Designing a minibinder against UPF0235 protein BN140_2307

How does a small protein grip a strand, a polar loop and a charged helix at once? This site on UPF0235 protein BN140_2307, from Methanomicrobiales, mixed backbone hydrogen-bonding groups with isoleucines, arginines and aspartates. Every structure and binding effect described here was computed rather than observed.

Target sequence: MESYADAVTETGSGVTILLDVTAGARRTSFPAGYNEWRKSIRCQVAAPAVDGKANRAIIDLIAETFGVSRADVSIISGHTSTSKTVAISGLSKPEILKLLSASGA

Starting binder, 92 residues: SNKDYYTVDEAIALFKKLVKAGIPVDISIKDDNGVLYVSEDDKGNYYVGISNKLSEKKFKKAVKTAKKLAKKFEKIVGKKVTLDIDDDDIDQ

In the starting model, the binder's loop at positions 51 to 53 lay along target Ile75 and its neighbors. Binder strands met the target's Gly78 to Thr80 loop, and an acidic tail faced the target's helical Arg56 and Arg70. Each trial changed the working design, the best so far.

1. In the variant with Asp26 to Val and Asp88 to Glu, the predicted interaction was weakened. Asp26, on the binder's first strand, had hydrogen-bonded to target His79 and the Gly78 backbone, which a valine side chain cannot do. Asp88 had only grazed target Arg56. No reliable pose emerged, leaving the cause uncertain.

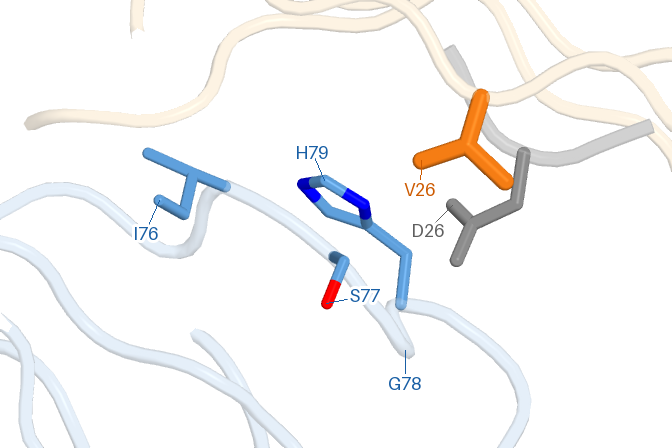
Asp26 to Val beside target Ser77, Gly78 and His79, with the old side chain gray, the new one orange and target residues blue. In every panel, a dashed line is a polar contact in that particular model; the discussion ignores those that don't recur across predictions.

2. With Asp89 to Glu and Asp91 to Asn, binding would probably be compromised. In the binder's tail, Asp89 had formed a salt bridge with target Arg56, and Asp91 had rested against Arg70. Altered reach or lost charge may have mattered, but the variant could not be placed confidently.

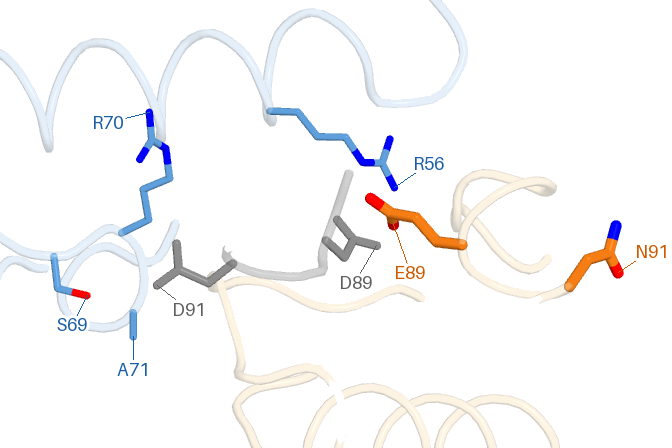
Asp89 to Glu and Asp91 to Asn, laid onto the earlier pose near target Arg56 and Arg70.

3. The binder bearing Ser28 to Ile and Asp89 to Gln fell far below the working design in prediction. Ser28, on the first strand, had hydrogen-bonded to the backbone of target Ile76. Isoleucine may have crowded that spot, while glutamine removed the charge facing Arg56. There was no dependable pose to check either idea.

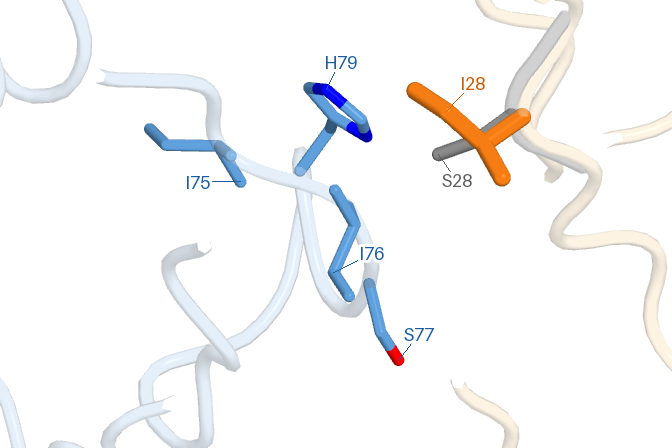
Ser28 to Ile near target Ile75, Ile76 and Ser77.

4. Adding Asn52 to Gln and Asp84 to Asn was expected to tighten binding. Gln52 kept the loop's contacts with target Ser74 and the Ala71 backbone. Asn84 gave up a salt bridge to target Arg56 but kept its backbone hydrogen bond there and now touched target Asp51, perhaps a more comfortable neighbor for a neutral amide. Binder Lys53 and Asp89 also packed against Arg56. Both changes were kept.

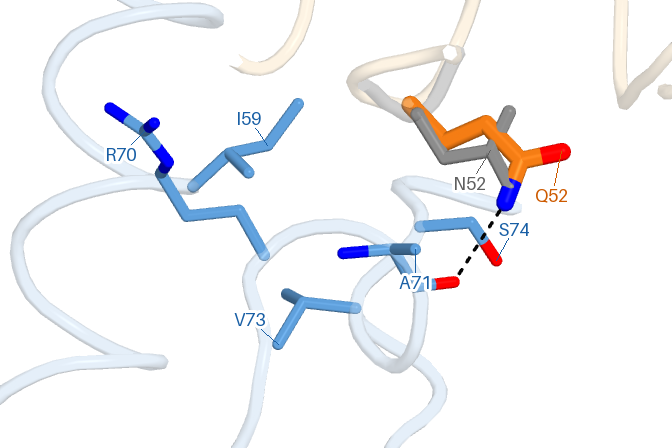
Asn52 to Gln beside target Ala71, Val73 and Ser74.

5. Modeled next were Ser51 to Arg and Gln52 to Arg, which appeared to impair binding severely. Binder Ser51 had paired with the backbone of target Ile75 and hydrogen-bonded to His79. Two long cations plausibly fitted badly in this close-lying loop near target Arg70, though no trustworthy pose was found.

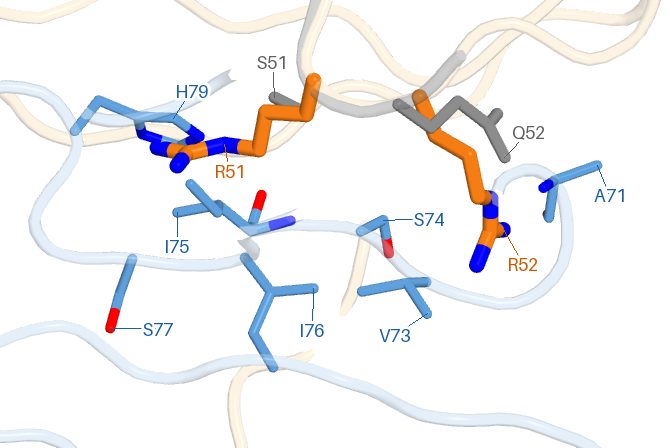
Ser51 to Arg and Gln52 to Arg, laid onto the earlier pose along target Ser74, Ile75 and His79.

6. With Tyr37 to Pro and Ser39 to Thr, the predicted interaction was greatly weakened. On the binder's second strand, Tyr37 had leaned on target His79 and Ser39 had hydrogen-bonded to Thr80. Proline removes both the aromatic ring and a backbone NH, so the strand may have suffered. The pose was left unresolved.

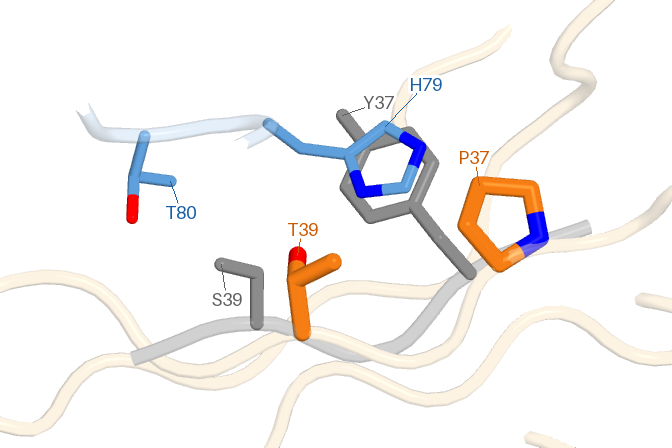
Tyr37 to Pro and Ser39 to Thr by target His79 and Thr80.

7. Changing Tyr5 to Arg and Asn84 back to Asp would probably compromise binding. Arg5 reproduced tyrosine's contacts with target Ser74 and Ile76. Asp84 regained the Arg56 salt bridge but left target Asp51. Meanwhile binder Lys53 lost its packing on Arg56, and Ser28 its hydrogen bond to Ile76.

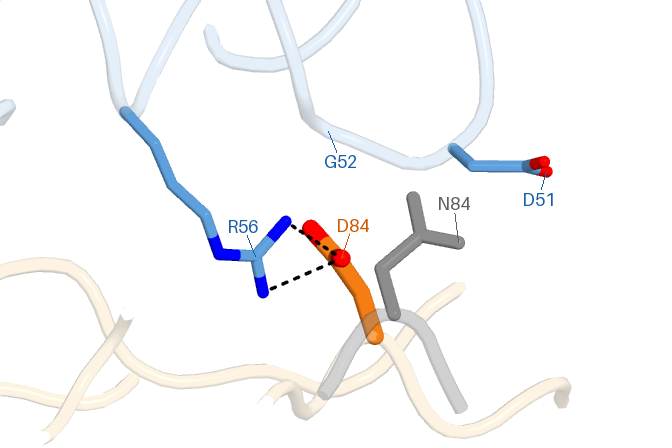
Asn84 to Asp near target Asp51, Gly52 and Arg56.

8. The binder bearing Lys80 to Glu and Asn84 to Asp underperformed the working design in prediction. Neither residue at binder position 80 made lasting target contact. The Asp84 salt bridge returned again, but binder Lys53 and Asp89 stopped packing on Arg56, and Ser51 lost a hydrogen bond to Ile75. This suggested that neutral Asn84 suited the site, although Glu80 could have acted indirectly.

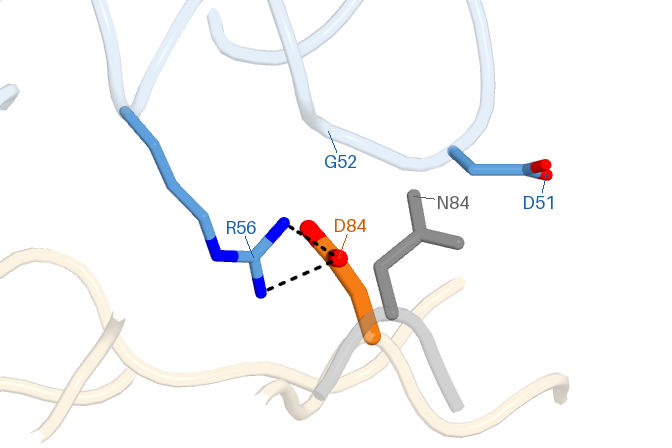
Asn84 to Asp with target Asp51, Gly52 and Arg56.

9. Adding Asp4 to Glu and Glu40 to Tyr was expected to weaken binding. Near the binder's N terminus, Glu4 still touched target Ile76 and also reached Thr11. Tyr40 retained the backbone hydrogen bond to target Thr80, but neighboring Ser39 lost its own. These small shifts did not clearly explain the decline.

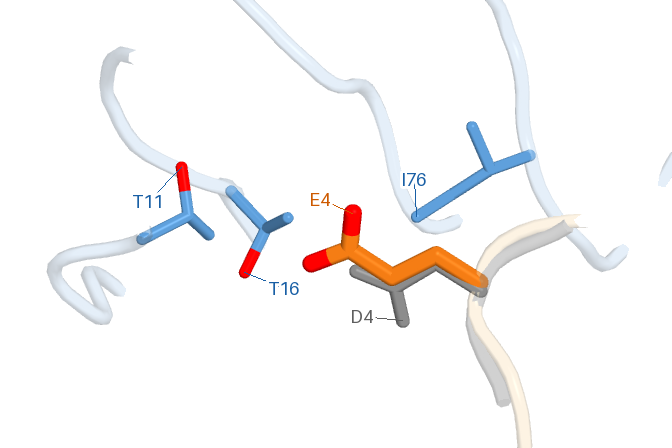
Asp4 to Glu near target Thr11, Thr16 and Ile76.

10. Asp4 to Leu and Ser39 to Ala, modeled together, appeared to enhance binding. Leu4 reached target Thr11 and Ile76 as glutamate had, but with a nonpolar side chain that plausibly suited their methyl groups better. Ala39 surrendered the hydrogen bond to Thr80 and only brushed that loop. Both changes went forward, their separate contributions unknown.

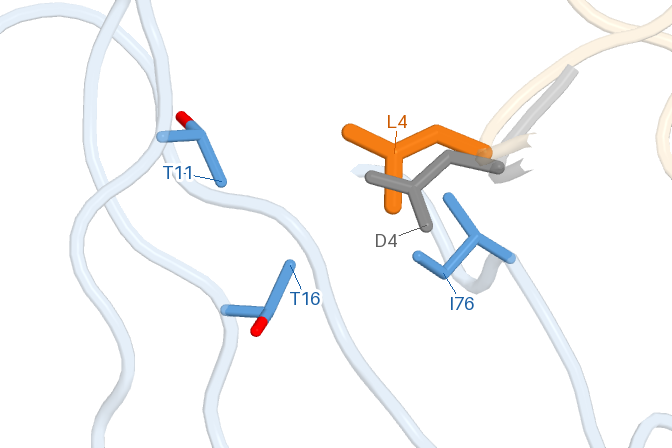
Asp4 to Leu near target Thr11, Thr16 and Ile76.

11. In the variant with Asp89 to Asn and Asp91 to Glu, the predicted interaction was much weaker. By now these aspartates formed salt bridges with target Arg56 and Arg70, respectively. Asn89 offered a neutral hydrogen bond instead, and Glu91 touched Arg70 without pairing with it. A new bridge from binder Asp86 to Arg56 apparently did not compensate.

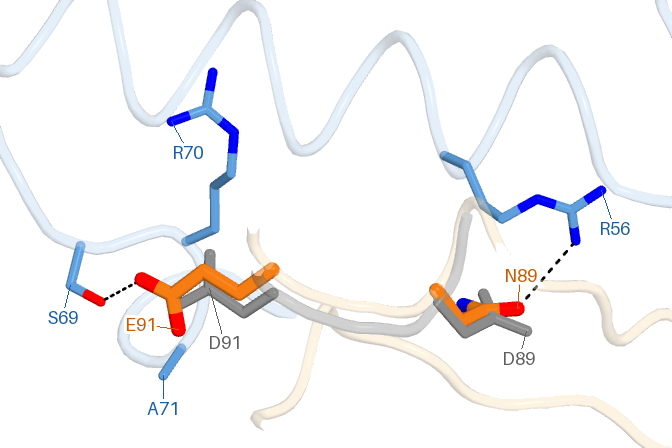
Asp89 to Asn and Asp91 to Glu facing target Arg56 and Arg70.

12. With Glu40 to Pro and Asp88 to Gly, binding would probably suffer. Pro40 kept the backbone hydrogen bond to target Thr80, but adjacent Asp41 lost contact there. Gly88, like the aspartate, scarcely met Arg56. Binder Asp26, Ser28 and Asp86 actually gained polar interactions, so the contacts offered no clear explanation.

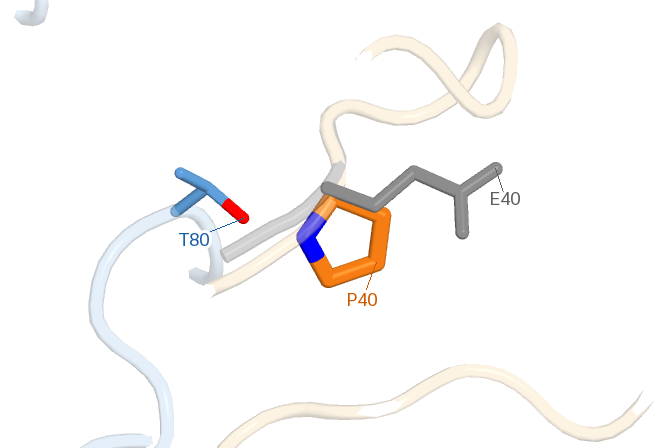
Glu40 to Pro beside target Thr80.

13. The binder bearing Gln52 to Val and Asp88 to Glu was predicted to do far worse than the working design. Gln52 had hydrogen-bonded to the backbone of target Ala71, and valine lacks the amide for that. Position 88 was peripheral, making valine the likelier cause, but no convincing pose was available to confirm it.

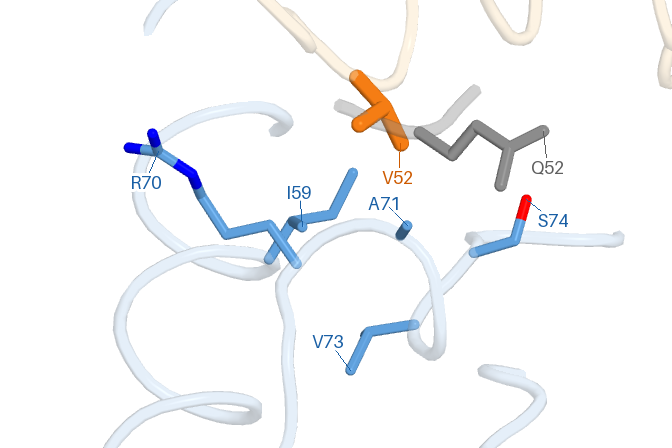
Gln52 to Val near target Arg70, Ala71 and Ser74.

14. Adding Asp26 to Thr and Gln92 to Trp was expected to weaken binding sharply. Thr26 held the target's Gly78 backbone but lost Ser77 and His79, perhaps for want of a carboxylate's reach. Terminal Trp92 hardly touched Arg70, just like the glutamine, and binder Lys53 slipped off Arg56.

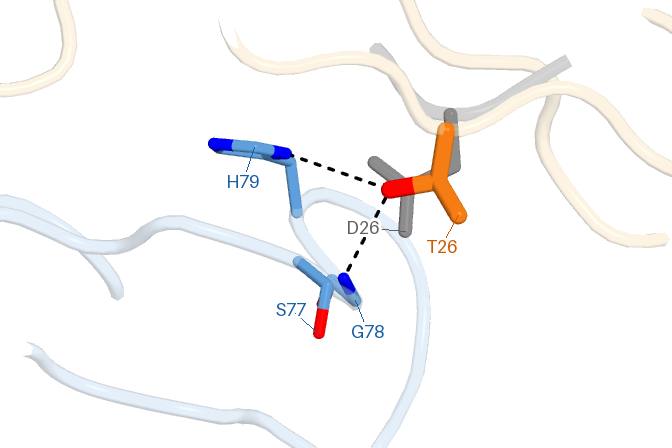
Asp26 to Thr by target Ser77, Gly78 and His79.

15. Ser51 to Glu and Lys53 to Thr together appeared to impair modeled binding badly. Lys53 had lain across target Arg56, Ile59 and Arg70 and formed a salt bridge with Asp60. Threonine has neither that length nor that charge, and Glu51 may have crowded the backbone pairing with Ile75. The binder's placement was uncertain.

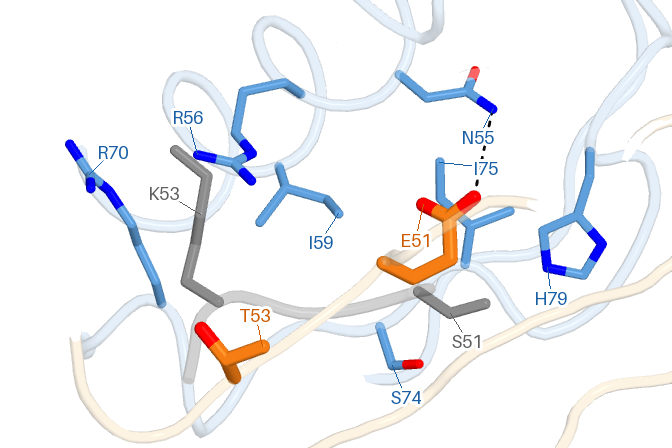
Ser51 to Glu and Lys53 to Thr near target Arg56, Ile59, Arg70 and Ile75.

16. In the variant with Ser28 to Ala and Ser51 to Ala, the predicted interaction was strengthened. Both serines' side-chain hydrogen bonds disappeared, yet Ala28 still packed against target Ile76 and Ala51 kept the backbone pairing with Ile75. Those hydroxyls may not have repaid the cost of leaving water, whereas methyl groups suited the isoleucines. Both alanines were retained.

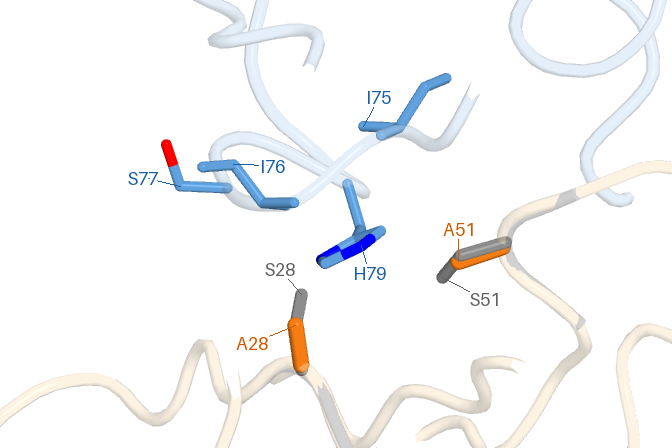
Ser28 to Ala and Ser51 to Ala along target Ile75, Ile76 and His79.

17. With Asp26 to Glu and Gln52 to Asp, binding would probably be heavily compromised. Glu26 preserved aspartate's contacts with target Ser77, Gly78 and His79. Asp52 lost the hydrogen bond to Ala71, consistent with a carboxylate being unable to donate to a backbone carbonyl. Binder Tyr5 also lost its bond to Ser74, and Lys53 its packing on Arg56.

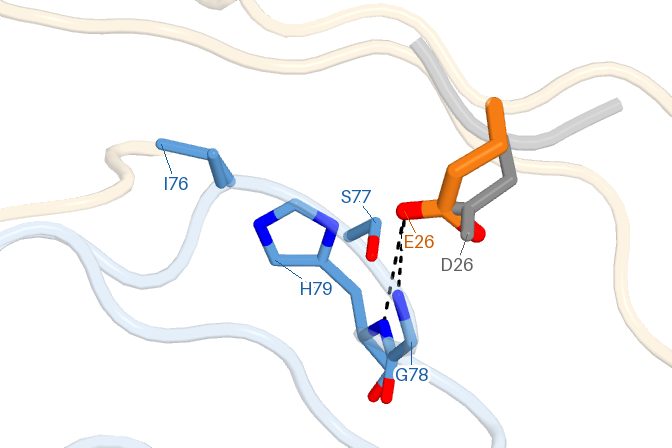
Asp26 to Glu beside target Ser77, Gly78 and His79.

The best design overall came from trial 16 and carried Leu4, Ala28, Ala39, Ala51, Gln52 and Asn84. Its interface was modeled with confidence, and its predicted binding was far better than that of the starting binder.

Final sequence: SNKLYYTVDEAIALFKKLVKAGIPVDIAIKDDNGVLYVAEDDKGNYYVGIAQKLSEKKFKKAVKTAKKLAKKFEKIVGKKVTLNIDDDDIDQ

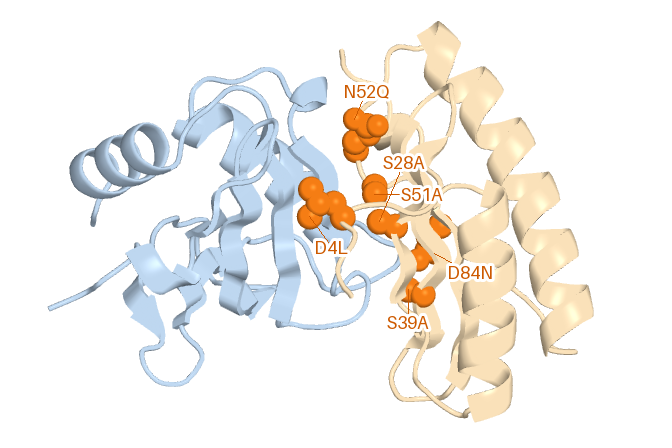
The final complex, with the target pale blue, the binder pale orange and side chains that differ from the start as orange spheres.

Because changes came in pairs, the preferences at single positions remained inferences. Along the target's strand, the predictions favored small nonpolar residues at binder positions 28 and 51, backbone pairing with Ile75, and leucine at position 4 against Thr11, Thr16 and Ile76. At the target's Gly78 to Thr80 loop, they favored keeping binder Asp26 for hydrogen bonds, with Tyr37 and a small Ala39 against His79. Toward the helices, they favored an amide at binder position 52 for the Ala71 backbone, Lys53 for Asp60, neutral Asn84 beside target Asp51, and Asp89 and Asp91 for Arg56 and Arg70. They argued against bulk at binder positions 28 and 51, proline in the second strand, replacing the tail's bridging aspartates, and assuming that every extra hydrogen bond or salt bridge is a gain.